# Designing a minibinder for a dinitrogenase iron-molybdenum cofactor biosynthesis domain

The target is a dinitrogenase iron-molybdenum cofactor biosynthesis domain-containing protein from unclassified Bacteroidota.

Target sequence: MIKIAIPCSCNNTIEEYFEKGQQYLLITIINNIIVNKELIKITGGCAFKTNVLEILNNHKIKLLLVNSISEKINCLLNYYGIAIIKNCKGDINNLIDLYLSGDLELLNKKELEQQIN

Starting binder sequence: MRELLKVMEEAKKLLEKVIASGGKEGVDENIKELKKLLKKFQKIYRKSKDRRIRRIARHQILAAQALKFLVPDKDIYLIRKFYEDLKEAIREAQ

Structure prediction before any mutation:
């Protein structure tokens, strides 16, 4: 079982900058099958955002798909045990399909290995 | 393990000093000390073949890398969280 977060912009596309994300699609995958999708909205308009870190950690998110993310936030998420696939662009359904096929991780293999090490 | 615990105790004392001043005093000196601790954890990680030592050292490397980006007086809540995590890690390593 793995839980994945994807910051959502309008039109079902990934948010360009993680720090600007106001909503997140949370996906639960068991045996390469999506068993749950949950949309979480960040209310209140706070500056980013210890509460986003707490929300992702409380939902037991282990993987975050992003387009761009600051090094500060990347380090904080890695400390919480959240791995990050960067340079994810465009339609969220296409990104999910690439993840399920293994192609998304293959394209980012070098970065993922650095996060684990 | 003794060397790793010694460095973790040094990190604990640094975080206690930062917390006691509310993140307002000695910022540049504390950053220098943090960078020295990071290098010590990295050396332990590189030299050890023990999986438990490597796992603990890696977690401390991640903590130190994150701490470098914090603004101590504005991020004091996160610094307290790292401190509590470090105390637990020391307890578990003993």
């Amino acid at each position: 079982m793995i839980k994945i977060a994807i910051p959502c912009s309008c039109n079902n596309t990934i948010e360009e900058y993680f720090e600007k994300g106001q909503q997140y699609l949370l996906i639960t995958i068991i045996n390469n099958i999506i068993v749950n999708k949950e949309l979480i909205k960040i209310t209140g308009g706070c500056a980013f955002k210890t509460n986003v870190l707490e929300i992702l950690n409380n939902h037991k998110i282990k993987l975050l798909l992003v387009n761009s993310i600051s090094e500060k936030i990347n380090c904080l998420l890695n400390y919480y045990g959240i791995a990050i696939i960067k340079n994810c662009k465009g339609d969220i359904n296409n990104l999910i399909d690439l993840y399920l096929s293994g192609d998304l991780e293959l394209l980012n293999k070098k970065e993922l290995e650095q996060q684990i090490n | 393990m003794r060397e790793l615990l010694k460095v973790m105790e040094e990190a604990k004392k640094l975080l206690e000093k930062v917390i006691a001043s509310g993140g307002k005093e000695g910022v540049d000196e504390n950053i220098k000390e943090l960078k020295k601790l990071l290098k010590k954890f990295q050396k332990i990680y590189r030299k050890s073949k023990d999986r438990r030592i490597r796992r603990i050292a890696r977690h401390q490397i991640l903590a130190a890398q994150a701490l470098k980006f914090l603004v101590p007086d504005k991020d004091i809540y996160l610094i307290r969280k790292f401190y509590e995590d470090l105390k637990e890690a020391i307890r578990e390593a003993q």

Every structure and binding effect described here is predicted by computation rather than measured.

## Around the target's Tyr79

What happens when the binder takes three mutations at once, Ala11 to Lys, Leu62 to Phe and Gln65 to Arg? The calculation disfavors the set. In the starting design, Leu62 on helix 3 rests against the target's Asn78 and Tyr79, Gln65 grazes the target's Cys75, and Ala11 on helix 1 has no lasting contact. The variant cannot be placed reliably on the target. A phenyl ring may crowd the spot leucine filled, but this step cannot separate the three mutations.

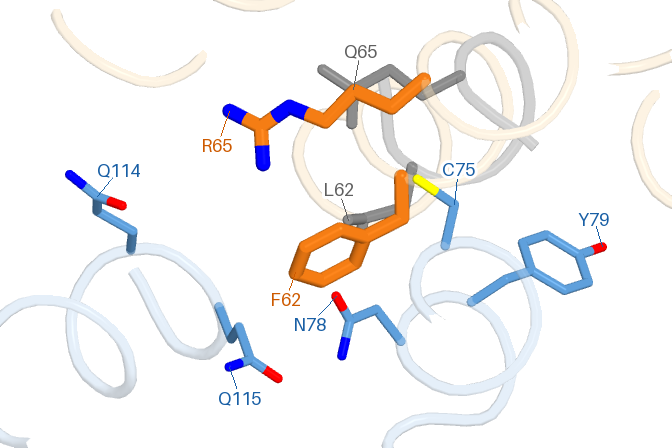
Leu62 to Phe and Gln65 to Arg near the target's Cys75, Asn78, Tyr79, Gln114 and Gln115, with old side chains gray, new ones orange and target residues blue. Here and below, any dashes link polar atoms that lie close in one sampled model; a bond that most other predictions lack is treated as absent in the text.

Does it matter if the binder's Tyr77, on helix 4, becomes Glu? The calculation is indifferent, so the starting design remains the parent sequence. Neither side chain holds a steady contact with the target, which probably explains why an aromatic ring can give way to a charge. The neighboring Leu78 picks up a contact with the target's Leu76, to no evident benefit.

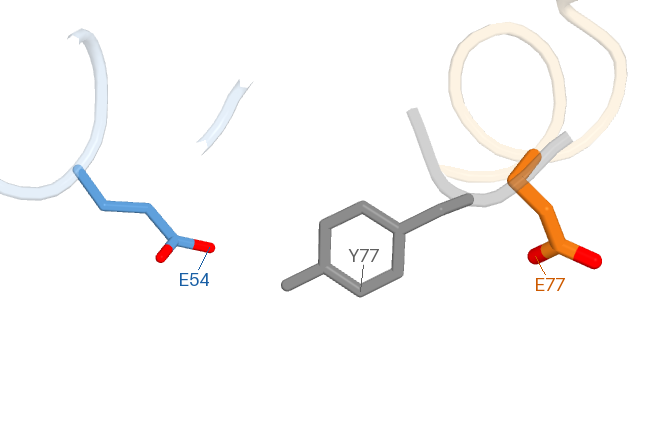
Tyr77 to Glu, shown with the target's Glu54.

And Asp85 to His, farther along helix 4? This too comes out about even and is not kept. Histidine preserves the hydrogen bond that aspartate makes to the target's Tyr79, suggesting that a negative charge is not essential here. Elsewhere, the binder's Lys81 trades its contact with the target's Tyr80 for a salt bridge to Glu54, and the binder's Arg58 meets the target's Asn117.

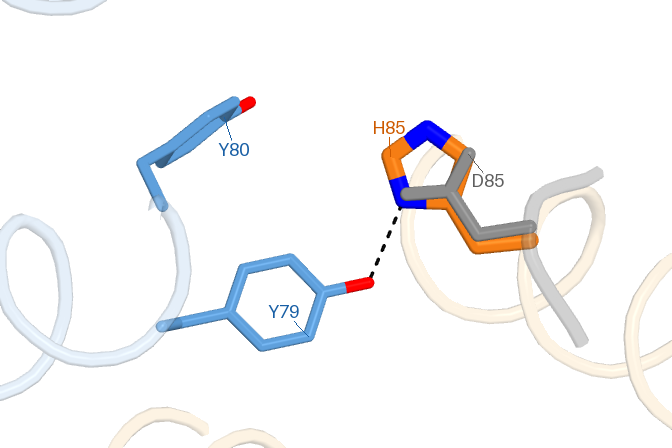
Asp85 to His beside the target's Tyr79 and Tyr80.

How does the binder respond to Phe82 to Leu? Predicted binding hardly moves, and phenylalanine stays. Its ring lies against the target's Leu76 and Tyr79, whereas the smaller leucine reaches only Tyr79. New contacts may compensate: the binder's His59, Leu70 and Arg58 engage the target's Tyr79 backbone, Lys72 and Asn117, respectively.

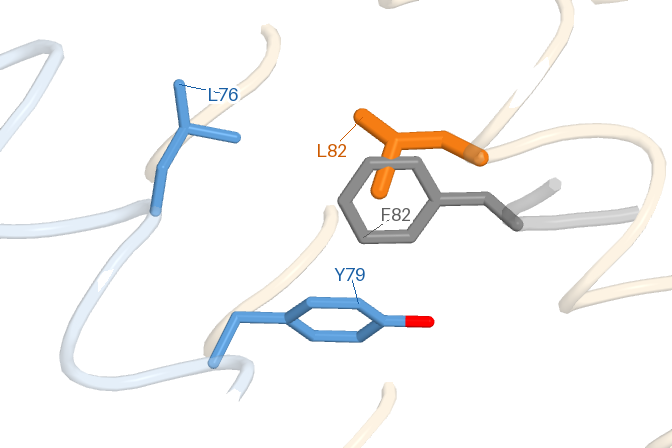
Phe82 to Leu next to the target's Leu76 and Tyr79.

What about Asp85 to Ser? This mutation is disfavored by the calculation. Aspartate's hydrogen bond to the target's Tyr79 has no dependable counterpart, because the whole binding arrangement becomes uncertain. Serine can form hydrogen bonds, but it may be too short to make the one that aspartate and histidine both manage.

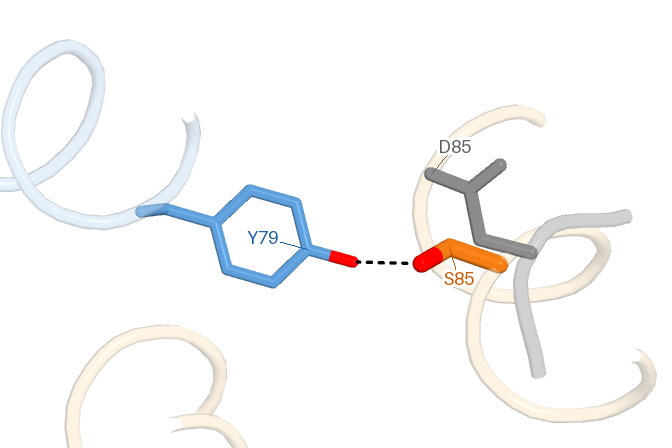
Asp85 to Ser near the target's Tyr79.

Where does combining Arg58 to Ala, Leu78 to Met and Phe82 to Asp lead? To a variant the calculation disfavors, with no trustworthy model of the complex. In the parent sequence, Arg58 hydrogen-bonds to the backbone of the target's Gln115, Leu78 touches the target's Thr50, and Phe82 covers the target's Leu76 and Tyr79. Removing a hydrogen-bond donor and putting a charge against a hydrophobic patch are both plausible costs, though neither is tested alone.

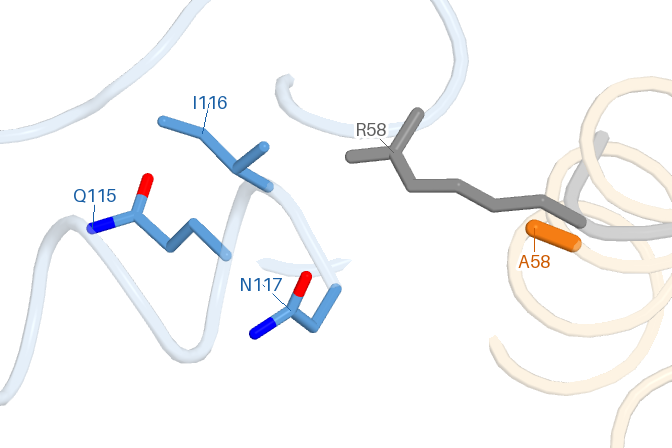
Arg58 to Ala, laid onto the earlier design's pose, with the target's Gln115, Ile116 and Asn117.

## Helix 3 and its neighbors

What follows from Phe69 to His, on helix 3? The calculation favors it, and the variant becomes the parent sequence. Both rings lie against the target's Glu71, Lys72 and Cys75, so the contacts alone do not explain the gain. One reasonable inference is that a ring with some polarity suits those charged neighbors better than a purely hydrocarbon one.

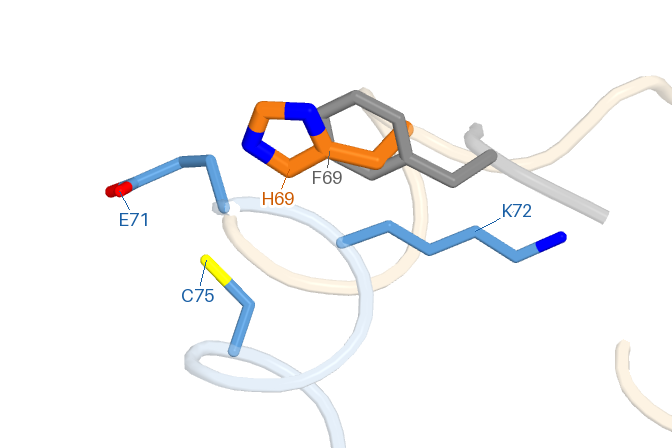
Phe69 to His against the target's Glu71, Lys72 and Cys75.

How do Tyr45 to Phe, Ala63 to Tyr and Leu70 to Gln fare together? They are strongly disfavored by the calculation. Beforehand, Tyr45 on helix 2 leans on the target's Ile116, Ala63 sits against the target's Tyr79, and Leu70 brushes the target's Lys72. Afterward, no convincing complex emerges. Fitting tyrosine into an alanine's space is the most drastic change in size, but the other mutations may share the blame.

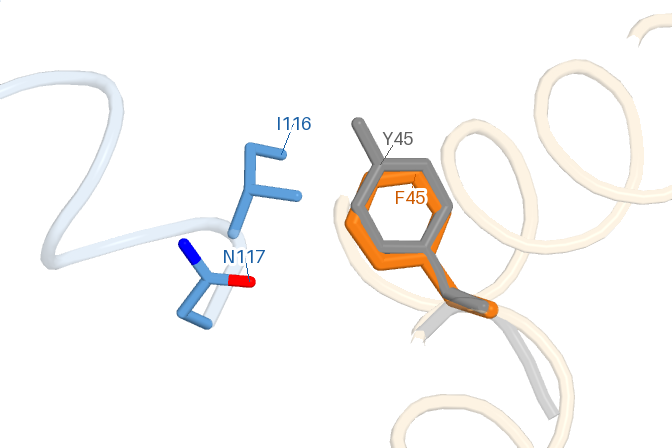
Tyr45 to Phe, overlaid on the earlier design's pose, near the target's Ile116 and Asn117.

Back on helix 4, what does Asp85 to Glu do? The calculation disfavors it. Glutamate keeps the hydrogen bond to the target's Tyr79 and also lies against that residue, while the binder's Arg58 exchanges contact with the target's Ile116 for a hydrogen bond to the Gln114 backbone. These contacts offer no clear explanation. Perhaps the longer, more flexible side chain pays more to hold the same bond.

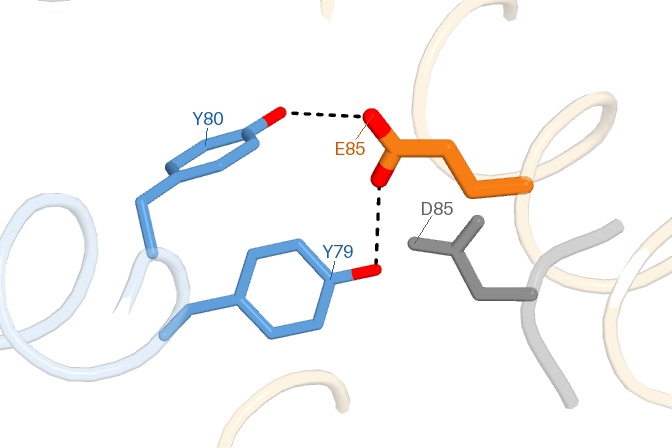
Asp85 to Glu beside the target's Tyr79 and Tyr80.

Does Lys68 to Ile, on helix 3, change anything? Yes: it is favored by the calculation and joins His69 in the parent sequence. Neither lysine nor isoleucine steadily contacts the target, so the effect is probably indirect, perhaps a small shift in how the helix sits. The binder's Asp73 gains a salt bridge with the target's Lys72, and Leu70 takes over from Ala66 in touching the target's Leu76.

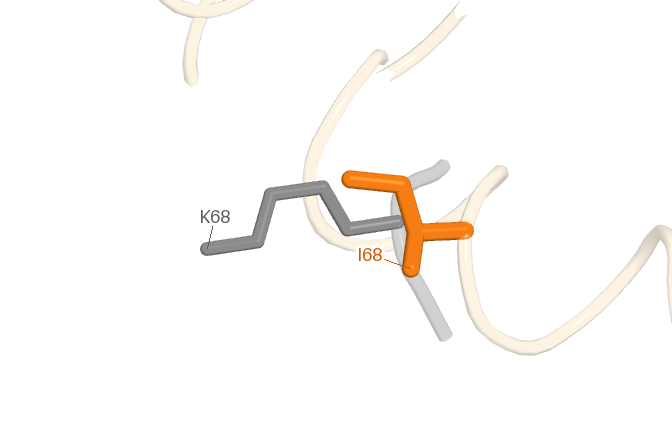
Lys68 to Ile, with no target residue close enough to be drawn.

What if helix 3 receives Arg58 to Leu, Ala66 to Phe and His69 to Leu? The calculation weighs heavily against this combination and finds no reliable way to seat it. In the parent sequence, Arg58 touches the target's Asn117, Ala66 meets the target's Cys75, and His69 spans the target's Glu71, Lys72 and Cys75. Lost polarity at 58 and 69 or added bulk at 66 could each be responsible.

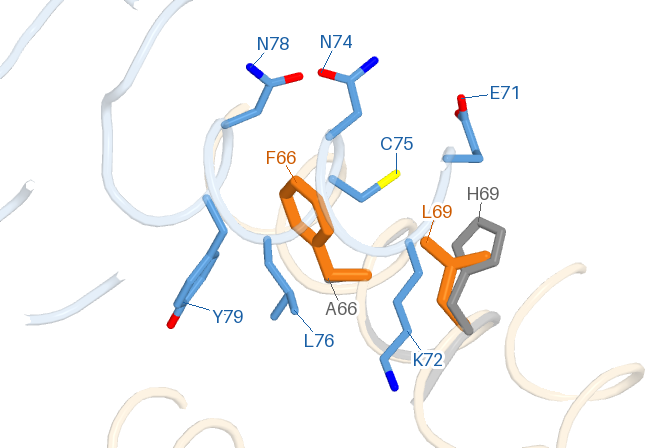
Ala66 to Phe and His69 to Leu, laid onto the earlier design's pose, with the target's Glu71, Lys72, Asn74, Cys75, Leu76, Asn78 and Tyr79.

## Facing the target's Lys72

How does His69 to Trp compare with the parent sequence? The calculation has no real preference, and histidine is retained. Tryptophan covers the same target residues, Glu71, Lys72 and Cys75, so there appears to be room for a larger ring. Like histidine, and unlike phenylalanine, it carries a ring NH, which fits the idea that some polarity helps here.

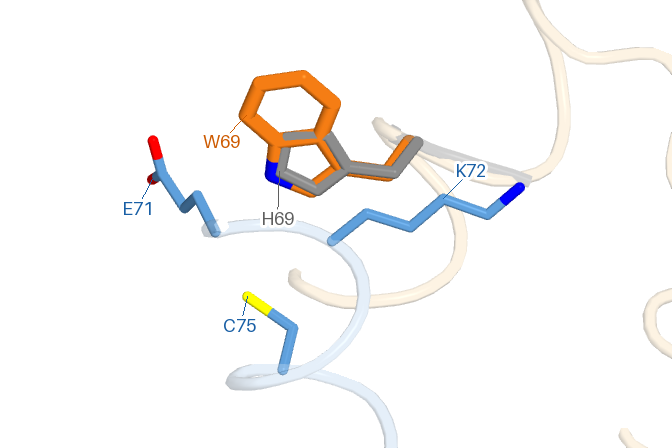
His69 to Trp against the target's Glu71, Lys72 and Cys75.

What comes of Asp73 to Ser, at the end of helix 3? The prediction is essentially unchanged, so aspartate stays. Its salt bridge with the target's Lys72 dwindles to a glancing contact from serine, while the binder's Leu70 settles against that lysine. The salt bridge therefore seems dispensable, at least when the replacement is small and polar.

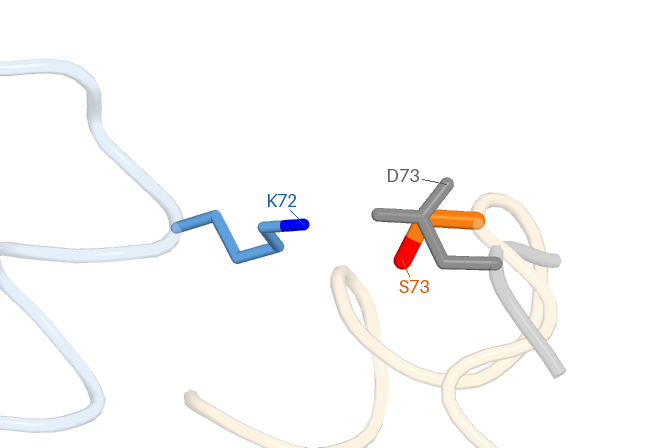
Asp73 to Ser near the target's Lys72.

And Asp73 to Trp? This one is strongly disfavored by the calculation. Where aspartate paired with the target's Lys72, there is now no credible bound arrangement to inspect. Since serine gives up the charge without penalty, tryptophan's bulk or hydrophobicity is the likelier problem.

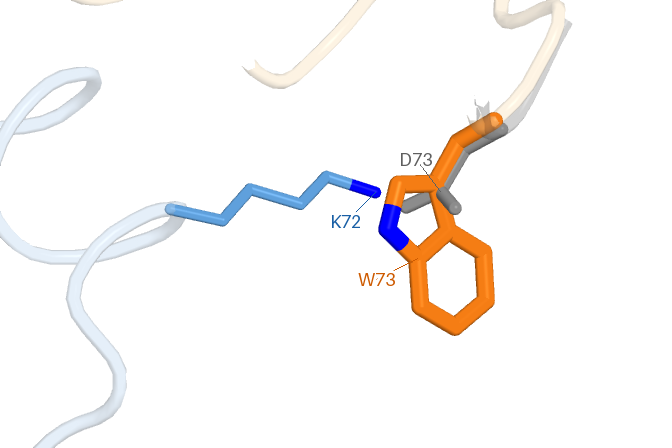
Asp73 to Trp near the target's Lys72.

What does the calculation make of Asp73 to Glu? It disfavors the mutation. Glutamate keeps the salt bridge and also rests against the target's Lys72, but the binder's Leu70 loses touch with the target's Leu76. Taken together, the variants suggest that a short side chain matters more at 73 than a negative charge, possibly because longer ones nudge the helix out of place.

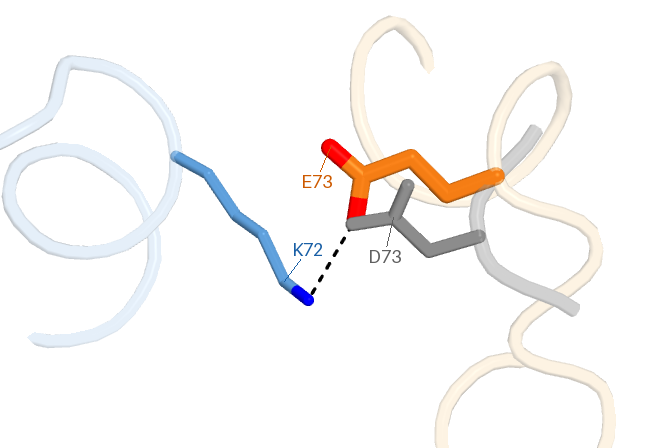
Asp73 to Glu beside the target's Lys72.

## Around the target's Cys75 and Leu76

What is the effect of Ala66 to Leu, on helix 3? The calculation disfavors the change. Alanine touches the target's Cys75, and leucine reaches Leu76 as well. Its neighbors in the binder pay for this: His69 loses the target's Cys75, while Leu70 and Phe82 lose the target's Leu76. The larger side chain seems to act as a wedge, holding the surrounding surfaces apart.

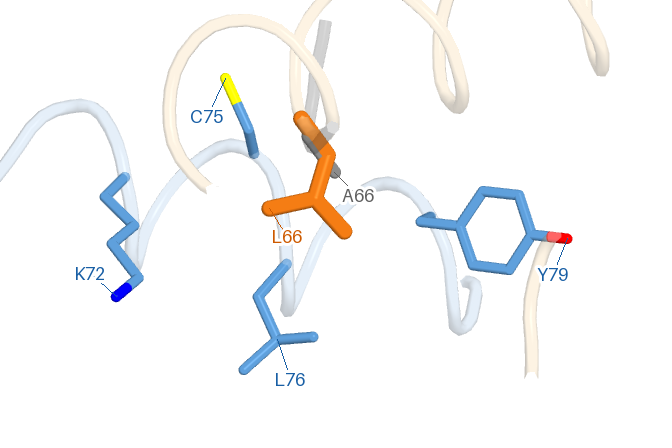
Ala66 to Leu among the target's Lys72, Cys75, Leu76 and Tyr79.

How does the trio of Gln65 to Leu, Leu78 to Met and Asp85 to Glu turn out? It is disfavored by the calculation. Leu65 only skims the target's Cys75, as glutamine did, and Met78 has a looser hold than leucine on the target's Thr50 and Leu76. Glu85 again lies against the target's Tyr79 and hydrogen-bonds to it. Glutamate was unfavorable by itself earlier, so it may account for part of this result.

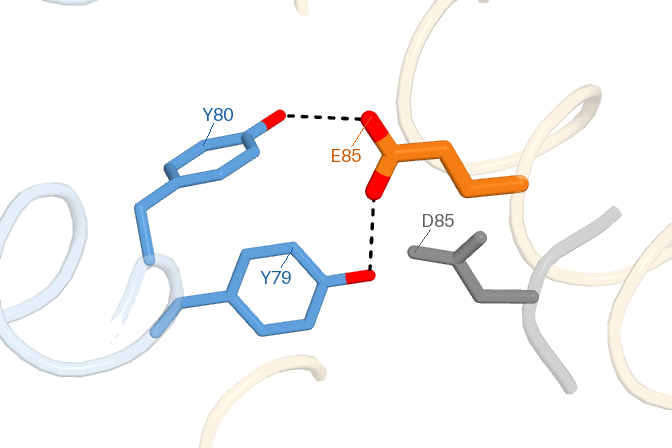
Asp85 to Glu with the target's Tyr79 and Tyr80.

What about Ala63 to Val, also on helix 3? The calculation disfavors it by a wide margin. Alanine sits directly against the target's Tyr79, and with valine the binder's placement becomes uncertain. There may be no room for anything beyond a methyl group, and valine's branching close to the backbone also suits helices less well. The earlier result with Tyr63 is consistent with a tight fit.

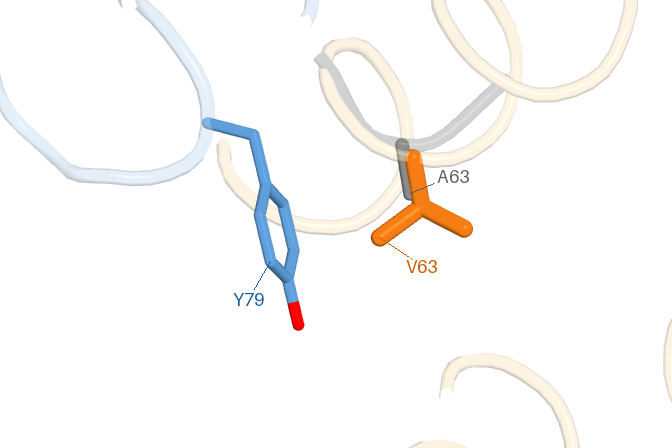
Ala63 to Val next to the target's Tyr79.

What happens with Gln65 to Lys, Asp75 to Glu and Lys81 to Arg? The calculation favors the set, and all three are carried forward. Where glutamine grazed the target's Cys75, Lys65 hydrogen-bonds to the backbone of the target's Gln115 and Asn117. The binder's Glu75, in a loop, preserves aspartate's salt bridge with the target's Lys72, and Arg81 remains in only light contact with the target's Tyr80.

The binder's Gln42 and Tyr45 also engage the target's Ile116, and Arg58 hydrogen-bonds to the target's Gln115, although Leu70 lets go of the target's Leu76. A closer hold on the target's C-terminal end is a plausible source of the gain, but no mutation can be credited alone.

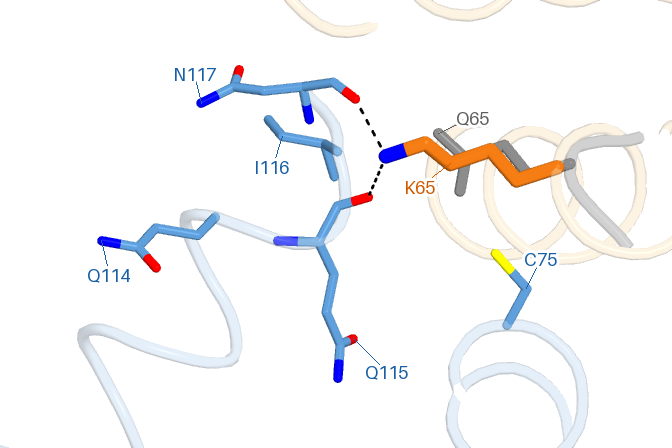
Gln65 to Lys with the target's Cys75, Gln114, Gln115, Ile116 and Asn117.

## What the target asks of a binder

The best design carries Gln65 to Lys, Lys68 to Ile, Phe69 to His, Asp75 to Glu and Lys81 to Arg. The calculation strongly favors it over the start and models its interface with confidence.

Final binder sequence: MRELLKVMEEAKKLLEKVIASGGKEGVDENIKELKKLLKKFQKIYRKSKDRRIRRIARHQILAAKALIHLVPDKEIYLIRRFYEDLKEAIREAQ

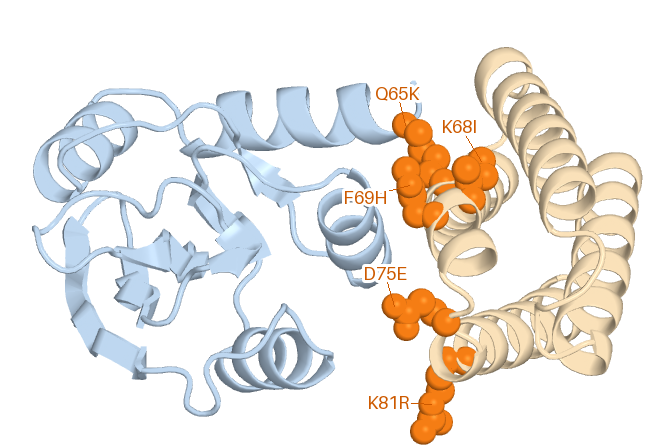
The whole final complex, with the target pale blue, the binder pale orange and the side chains that differ from the start as orange spheres.

The predictions favor a close fit along the target's helix from Glu71 to Tyr79. The binder's His59, Leu62, Ala63 and Phe82 gather around the target's Tyr79, and Ala66 meets its Cys75. Positions 63 and 66 do best as alanine. Position 82 accepts hydrophobic Phe or Leu, and 85 suits a hydrogen-bonding partner of moderate reach, Asp or His.

Near the target's Glu71 and Lys72, the predictions favor a partly polar ring at binder position 69, His or Trp, and a short polar residue at 73, Asp or Ser. An acidic residue at binder position 75 also pairs with that lysine, and isoleucine at 68 appears to help indirectly.

At the target's C-terminal end, the favored design supplies hydrogen bonds from Gln42, Arg58 and Lys65, with Tyr45 and Ile61 against the target's Ile116, though these roles are not tested individually.

What the predictions discourage is extra bulk at binder positions 63, 66 and 73, and serine or glutamate at 85, even where a longer side chain touches more of the target.